# Mutating an antibody against molybdopterin converting factor subunit 1

The surface covered by this antibody combined strands and loops of molybdopterin converting factor subunit 1 from Sphingomonas sp. It offered a hydrophobic patch, a loop tyrosine and several charged side chains.

Target sequence: MRLLYFGRLAEVAGSRGGEVAVPDGIATVAALRDWIDREQPELGAALAGSTVRVVIADAYAADDHPLAGVTEIAFIPPVSGG

Starting antibody Fv: VH: QVQLVQSGAEVKKPGESVKVSCKASGYDFEKYNHHWVRQAPGQGLEWMGWILALYDETQYNEKFKGRVTITADKSTSTAYMELSSLRSEDTAVYYCARGKFIFKYWGQGTTVTVSS VL: DIQMTQSPSSLSASVGDRVTITCKASQNIDDLLAWYQQKPGKAPKLLISSASRLQSGVPSRFSGSGSGTDFTLTISSLQPEDFATYFCQQYLSDSLTFGQGTKVEIK

Computed backbone of the complex, before any changes:
Amino acid sequence: MRLLYFGRLAEVAGSRGGEVAVPDGIATVAALRDWIDREQPELGAALAGSTVRVVIADAYAADDHPLAGVTEIAFIPPVSGG
Amino acid sequence: QVQLVQSGAEVKKPGESVKVSCKASGYDFEKYNHHWVRQAPGQGLEWMGWILALYDETQYNEKFKGRVTITADKSTSTAYMELSSLRSEDTAVYYCARGKFIFKYWGQGTTVTVSS
Amino acid sequence: DIQMTQSPSSLSASVGDRVTITCKASQNIDDLLAWYQQKPGKAPKLLISSASRLQSGVPSRFSGSGSGTDFTLTISSLQPEDFATYFCQQYLSDSLTFGQGTKVEIK
Repeated sequence: MRLLYFGRLAEVAGSRGGEVAVPDGIATVAALRDWIDREQPELGAALAGSTVRVVIADAYAADDHPLAGVTEIAFIPPVSGG
Repeated sequence: QVQLVQSGAEVKKPGESVKVSCKASGYDFEKYNHHWVRQAPGQGLEWMGWILALYDETQYNEKFKGRVTITADKSTSTAYMELSSLRSEDTAVYYCARGKFIFKYWGQGTTVTVSS
Repeated sequence: DIQMTQSPSSLSASVGDRVTITCKASQNIDDLLAWYQQKPGKAPKLLISSASRLQSGVPSRFSGSGSGTDFTLTISSLQPEDFATYFCQQYLSDSLTFGQGTKVEIK
């Protein structure tokens, strides 16, 4: 599964992302956020913000969105107001 | 099936405004960014901006100097692009497209001709 | 804005030829680049995302490569239906930009 981090999230992650081996028990977006929080606590804290959005197949996805068949996930910080 | 259907061709004079519609069907309209991209005759593609109806957010290409307004109506699953203070160089085909980053789905295009 | 420069602006080739189109970004965009095909009077069609990821339904003669600033679209054996204009697009920035296009003509 490819994980992508945009804006300030890339700075926290140390890269804009790449291919990641996500464990089989990680079945939803919420579970993925929790798994990232355990593996990389600073990144997990940055992704936990209510304004960080998830895009799967070009659609904004809720935390209960299933990961079955998902090949790419993008984490989007909020758009700055200007 | 995903469809984007745009309003018909427009002929305008310099200084007028045009509003193009893009009616979406076959998907949850508010969860996707809808972009506007134009193409002048014989030229390349130029990104104008997007709207995300889920959060009522927009972003615009600064080139248009605040002349473009992008709106959406969630109840009709329709995006709109209004371009004001038209000039002859605004003559182009205007496309709507769906996607956050890349555009797999496009409307059929709306020709806007600006001439005296 | 990130500027995208394509070359050549046009080319002529015969059916069966290997065609190579390049796209250069004004700054590092990693692999966040897409390629589109556009036929006259039609909307663009997405061919490739992530510099090299072929879209479903796109013939395998199309391939993409590159990372950073220099990218290539290759058509391994040009077919008559490949007469079109090709555009690259970066999506690292929220301010999306396209290359100016490369017109491919069949000799």

All structures were computer models, and the effects on binding were predicted from them, not measured. Residues are numbered sequentially along each chain, not by an antibody convention.

In the starting model, heavy Lys100 and Phe101 covered the patch formed by target Phe6, Val55, Ala74 and Ile76. Heavy Lys31, Asn33 and Leu52 gathered around target Tyr60. Salt bridges joined heavy Glu57 to target Arg53, light Asp30 to target Arg16, and light Asp31 to target Arg2. Each candidate was built on the running best, initially this design, and compared with it.

## Heavy Leu52 to Pro, Leu54 to Phe and Ile102 to Phe; light Asp31 to Gln

This candidate came out far behind in the prediction and was dropped. In CDR-H2, heavy Leu52 had rested against target Tyr60, which heavy Leu54 only grazed. Heavy Ile102 in CDR-H3 had brushed target Asp58, and light Asp31 in CDR-L1 had paired with target Arg2. Proline can distort a loop, and glutamine cannot form a salt bridge, but the new complex could not be modelled reliably and no single mutation could be blamed.

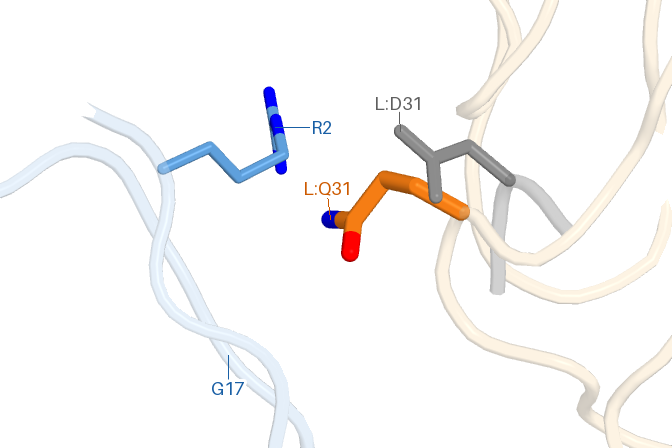
Light Asp31 to Gln, with the old side chain in gray, the new one in orange, and target Arg2 and Gly17 in blue. The close-ups each come from a single predicted structure, whose polar contacts are dashed; the description keeps to bonds found in a majority of the models.

## Heavy Leu52 to Val

With valine at heavy position 52, the antibody was expected to be a stronger binder, and it became the running best. The shorter side chain still lay against target Tyr60, and heavy Tyr55, also in CDR-H2, now met that ring too. Trimming the residue may have made room for its neighbour while preserving a hydrophobic contact.

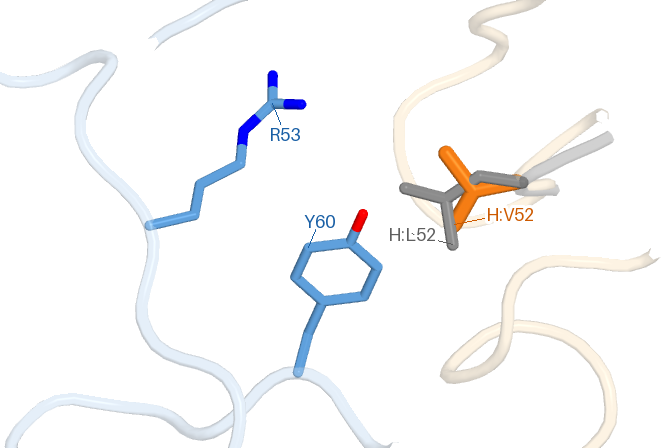
Heavy Leu52 to Val beside target Arg53 and Tyr60.

## Light Leu92 to Phe

Phenylalanine at this CDR-L3 position gave a weaker predicted binder, so leucine stayed. Both residues leaned on target Arg16, and the mutant added a backbone hydrogen bond to it. Light Leu32 also gained contact with target Arg16, while light Arg53 formed a hydrogen bond to target Thr71. These gains did not explain the setback, a reminder that extra contacts need not improve an interface.

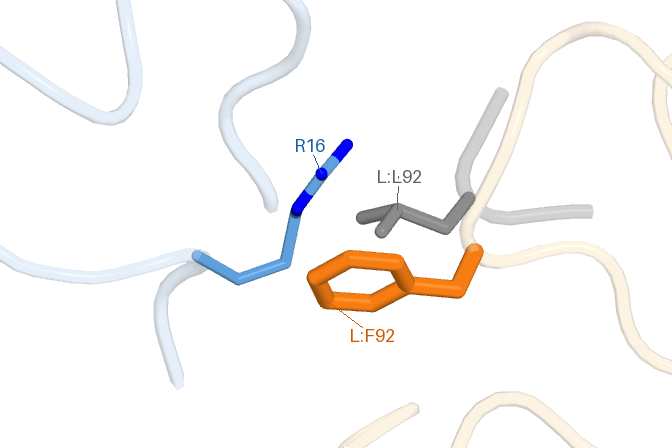
Light Leu92 to Phe beside target Arg16.

## Heavy Lys31 to Ser

Changing this CDR-H1 lysine to serine left the prediction about level, and the mutation was not kept. Either residue made a hydrogen bond to target Tyr60 using only backbone atoms on both sides, which probably explained why the side chain mattered so little.

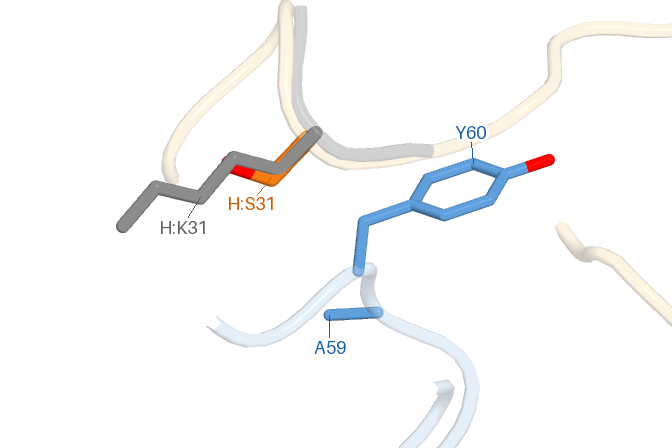
Heavy Lys31 to Ser near target Ala59 and Tyr60.

## Light Asp30 to Trp

A tryptophan here in CDR-L1 was expected to bind about as well as the aspartate, which was retained. The salt bridge to target Arg16 disappeared, but close contact with that residue remained. An aromatic ring can lie favorably against arginine, so it may have offset the lost charge pair, or the pair may have contributed little.

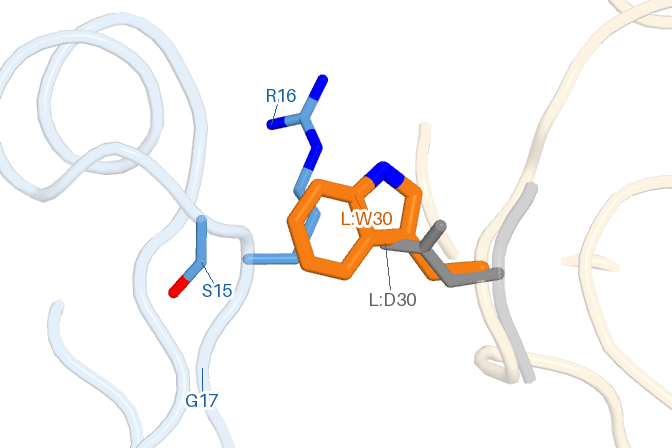
Light Asp30 to Trp alongside target Ser15, Arg16 and Gly17.

## Heavy Lys31 to Tyr, His34 to Tyr, Thr58 to Pro and Lys100 to Pro

Together these mutations produced a much weaker predicted binder, and none was carried forward. Heavy His34 in CDR-H1 and heavy Thr58 in CDR-H2 had made no consistent target contact, while heavy Lys31 had held target Tyr60 through its backbone. In the running best, heavy Lys100 of CDR-H3 lay across target Val55 and Ile76, with a hydrogen bond to target Tyr60 and a backbone hydrogen bond to target Asp58. The prolines might have disturbed the loops, but no trustworthy structure emerged to show it.

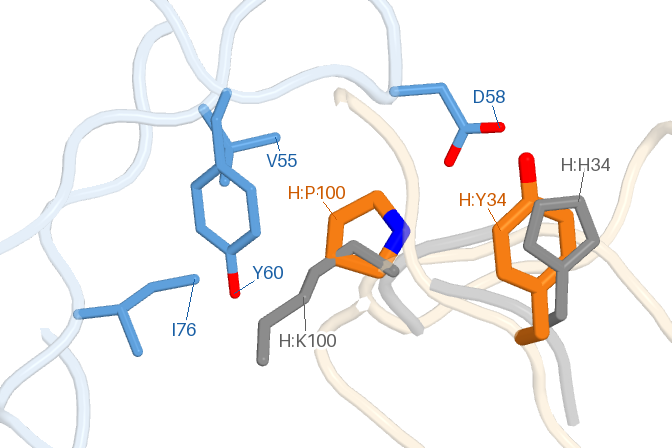
Heavy Lys100 to Pro and His34 to Tyr, with target Val55, Asp58, Tyr60 and Ile76.

## Heavy Lys100 to Pro

On its own, this proline came out behind in the prediction and was set aside. It sat against target Val55 and Asp58, but the lysine's hydrogen bonds and its contact with target Ile76 were gone. A new contact between heavy Glu57 and target Val79 apparently did not compensate. Proline restricts the backbone and cannot donate a hydrogen bond, which may have suited it poorly to this partly polar site.

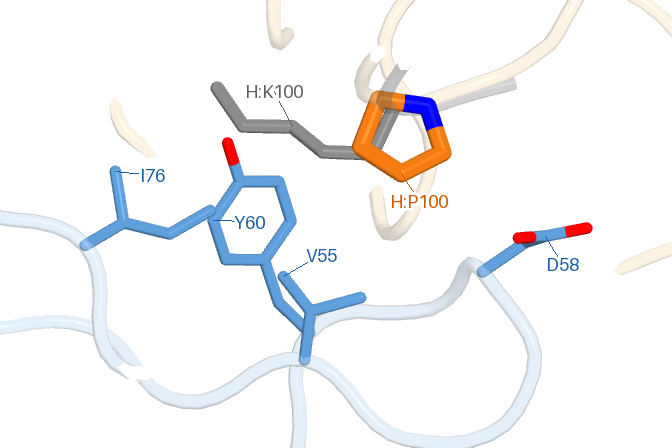
Heavy Lys100 to Pro among target Val55, Asp58, Tyr60 and Ile76.

## Heavy Lys31 to Arg, Glu57 to Arg and Lys100 to Glu; light Leu92 to Phe

The prediction put this combination far behind, leaving the running best unchanged. Its placement on the target was uncertain, so only the old contacts offered clues. Heavy Glu57 in CDR-H2 had paired with target Arg53, and heavy Lys100 had sat by target Asp58, so both charge reversals could have caused repulsion. Heavy position 31 had bonded through its backbone, and the light mutation, beside target Arg16, had already fared poorly alone. Their shares of the loss could not be separated.

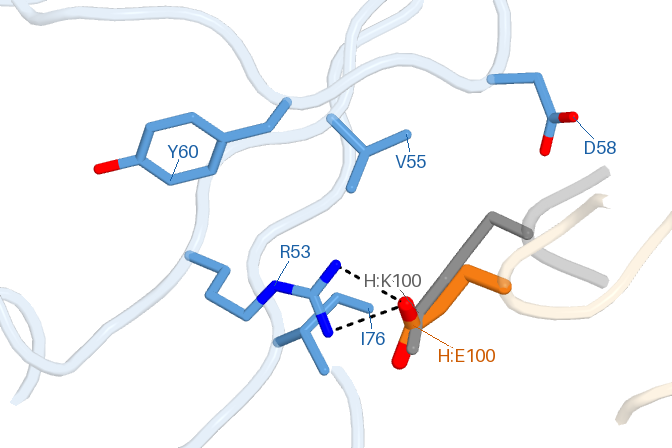
Heavy Lys100 to Glu with target Arg53, Val55, Asp58, Tyr60 and Ile76.

## Heavy Gln59 to Tyr

Tyrosine at this CDR-H2 position made no clear difference to predicted binding and was not adopted. Glutamine had only skimmed target Val79, whereas the ring settled against it. Fuller coverage of that loop valine seemed to be worth little.

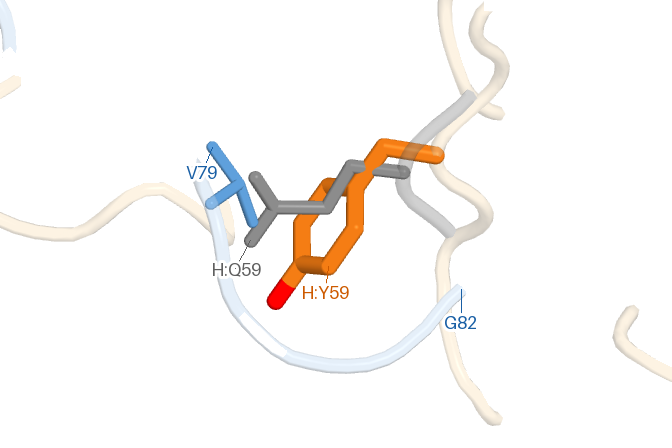
Heavy Gln59 to Tyr near target Val79 and Gly82.

## Heavy Tyr55 to Phe

Removing the hydroxyl from heavy Tyr55 gave a near tie in the prediction, and tyrosine stayed. Both rings rested against target Arg53 and Tyr60, suggesting that the aromatic surface did the work.

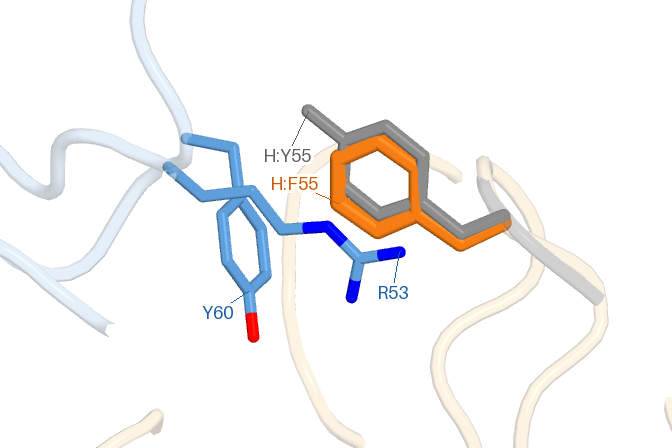
Heavy Tyr55 to Phe beside target Arg53 and Tyr60.

## Heavy Gly99 to Arg

The candidate with arginine at this CDR-H3 position was expected to be a far weaker binder and was discarded. Glycine had made only glancing contact with target Asp58, and the mutant yielded no dependable model of the complex. Although a nearby aspartate might seem to invite a positive charge, the loop may have lacked room for arginine or needed glycine's backbone freedom.

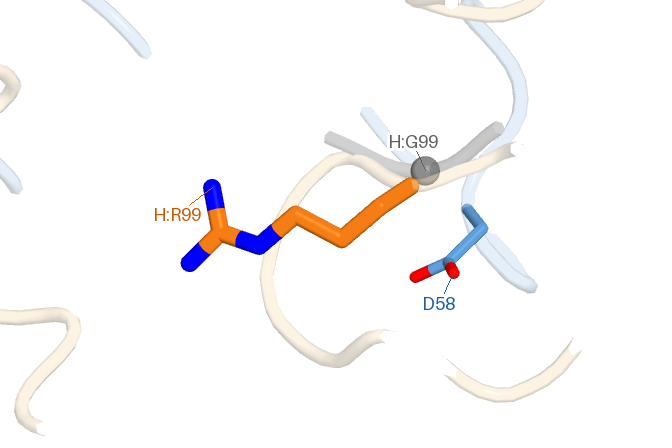
Heavy Gly99 to Arg near target Asp58.

## Heavy Lys100 to Gln

Glutamine at heavy position 100 came out ahead in the prediction and joined heavy Val52 in the running best. It kept the contact with target Val55 and the hydrogen bond to target Tyr60. The contact with target Ile76 and the backbone hydrogen bond to target Asp58 were lost, as was the salt bridge from light Asp31 to target Arg2.

The contacts alone therefore did not account for the gain. One possibility was that a neutral amide cost less than a charged amine to bury beside hydrophobic residues while, unlike proline, still bonding to target Tyr60.

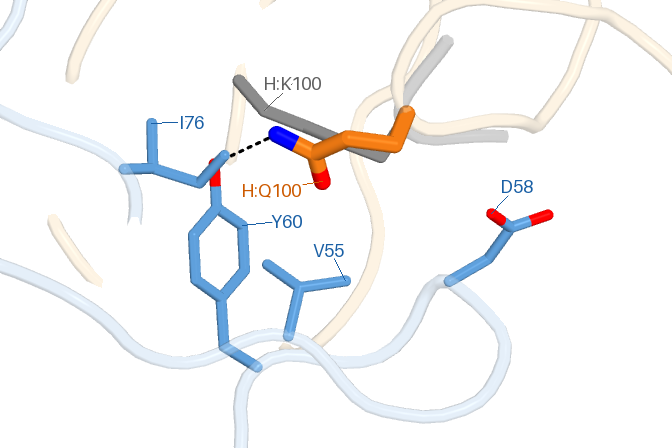
Heavy Lys100 to Gln among target Val55, Asp58, Tyr60 and Ile76.

## Heavy Tyr55 to Phe, with heavy Gln100 present

Repeated on the new running best, this mutation again left predicted binding about the same and was not kept. The ring still met target Arg53 and Tyr60, so the hydroxyl appeared dispensable in both settings.

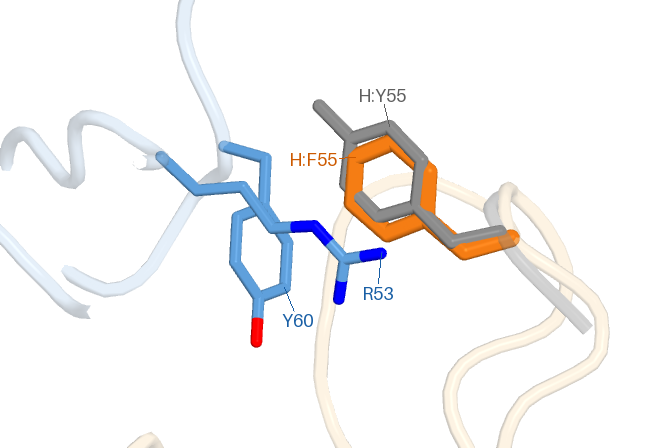
Heavy Tyr55 to Phe with target Arg53 and Tyr60.

## Heavy Lys31 to Ile

Isoleucine here came out neither ahead nor behind in the prediction, and lysine remained. The backbone hydrogen bond to target Tyr60 persisted, and the new side chain reached target Ala59 to no evident benefit. As with serine, the backbone seemed to be what counted.

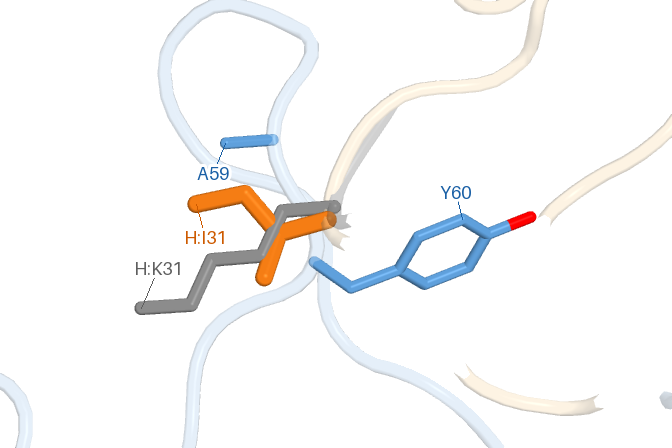
Heavy Lys31 to Ile near target Ala59 and Tyr60.

## Heavy Lys31 to Leu and Ile102 to Ser; light Leu32 to Phe and Leu92 to Val

This candidate was expected to be a stronger binder, and all its mutations entered the running best. Just beforehand, light Leu32 in CDR-L1 and light Leu92 had only grazed target Arg16. Now light Phe32 spread across target Leu4, Phe6 and Arg16, and light Val92 fitted against that arginine. Heavy Leu31 kept the backbone bond to target Tyr60, while heavy Ser102 brushed target Asp58, where isoleucine had by then lacked any steady contact.

Elsewhere, heavy Gln100 gained contact with target Asp58 and heavy Phe101 with target Ala74. Light Asp31 recovered its salt bridge to target Arg2, though heavy Gln59 lost contact with target Val79. The new ring's coverage of hydrophobic strand residues was a plausible source of the gain, but none of these mutations was tested alone.

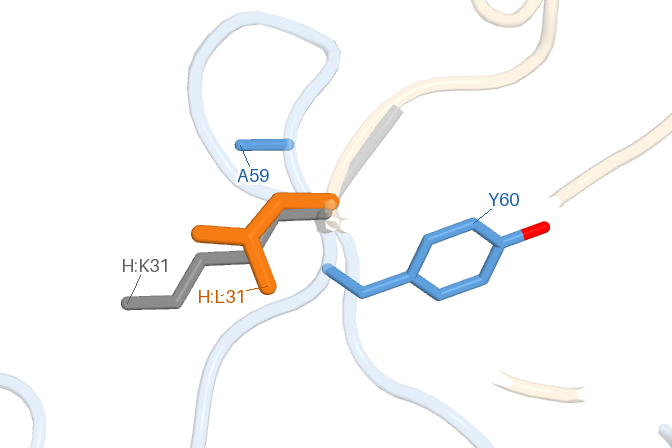
Heavy Lys31 to Leu near target Ala59 and Tyr60.

## Heavy Trp50 to Ile, Tyr55 to Lys and Gln100 to Trp; light Asp31 to Val

With these mutations the antibody fell far behind in the prediction, and the running best stood. Heavy Trp50 in CDR-H2 had covered target Val79, heavy Tyr55 had met target Arg53 and Tyr60, and heavy Gln100 had nestled among target Val55, Asp58, Tyr60 and Ile76. Light Asp31 had paired with target Arg2. Lost aromatic surface, repulsion, crowding or the missing salt bridge could each have contributed, but the modelled complex was too uncertain to tell.

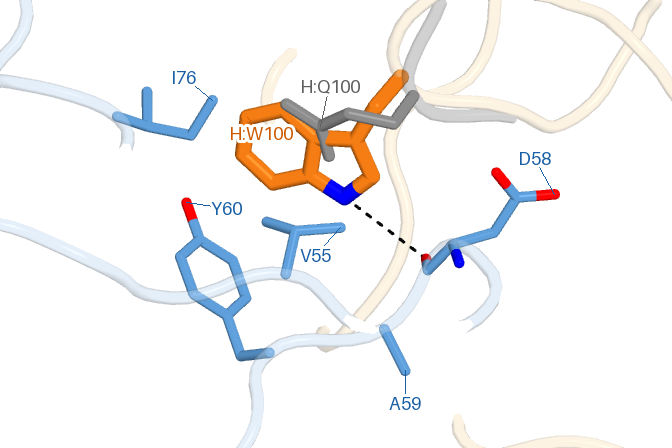
Heavy Gln100 to Trp with target Val55, Asp58, Ala59, Tyr60 and Ile76.

## The mutations carried forward

The best design overall carried heavy Lys31 to Leu, Leu52 to Val, Lys100 to Gln and Ile102 to Ser, with light Leu32 to Phe and Leu92 to Val. It was expected to be a far stronger binder than the starting antibody, and its interface was modelled with confidence.

Final antibody Fv: VH: QVQLVQSGAEVKKPGESVKVSCKASGYDFELYNHHWVRQAPGQGLEWMGWIVALYDETQYNEKFKGRVTITADKSTSTAYMELSSLRSEDTAVYYCARGQFSFKYWGQGTTVTVSS VL: DIQMTQSPSSLSASVGDRVTITCKASQNIDDFLAWYQQKPGKAPKLLISSASRLQSGVPSRFSGSGSGTDFTLTISSLQPEDFATYFCQQYVSDSLTFGQGTKVEIK

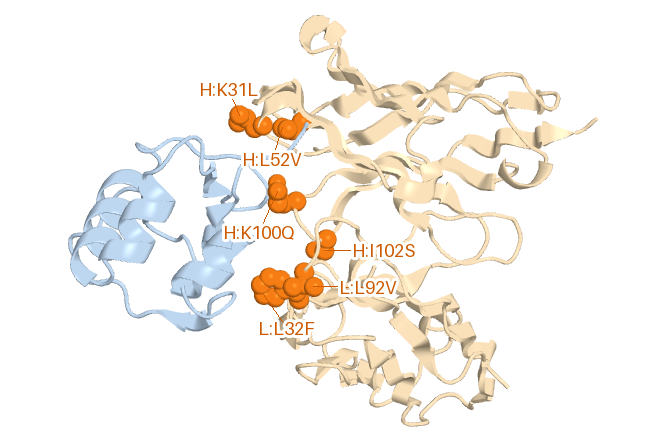
The whole final complex, with the target in pale blue, the antibody in pale orange and the side chains that differ from the start as orange spheres.

## What this target wants from a binder

Around target Tyr60, the predictions favored a compact hydrophobic valine at heavy 52 and a neutral, hydrogen-bonding glutamine at heavy 100, each supported by a single mutation. Either tyrosine or phenylalanine served at heavy 55. Heavy Asn33 supplied a hydrogen bond, and heavy 31, bonding through its backbone, tolerated varied side chains.

The favored design covered the hydrophobic strands with the rings of heavy Phe101 and light Phe32, and target Val79 with heavy Trp50. It placed light Val92 against target Arg16, although both light mutations were supported only as part of a group. Acidic residues at heavy 57, light 30 and light 31 met the target's arginines, with tryptophan an even trade at light 30.

The predictions disfavored arginine in place of heavy Gly99, proline at heavy 100 and phenylalanine at light 92. They also went strongly against combinations that introduced loop prolines, reversed interface charges or removed the acidic partner of target Arg2.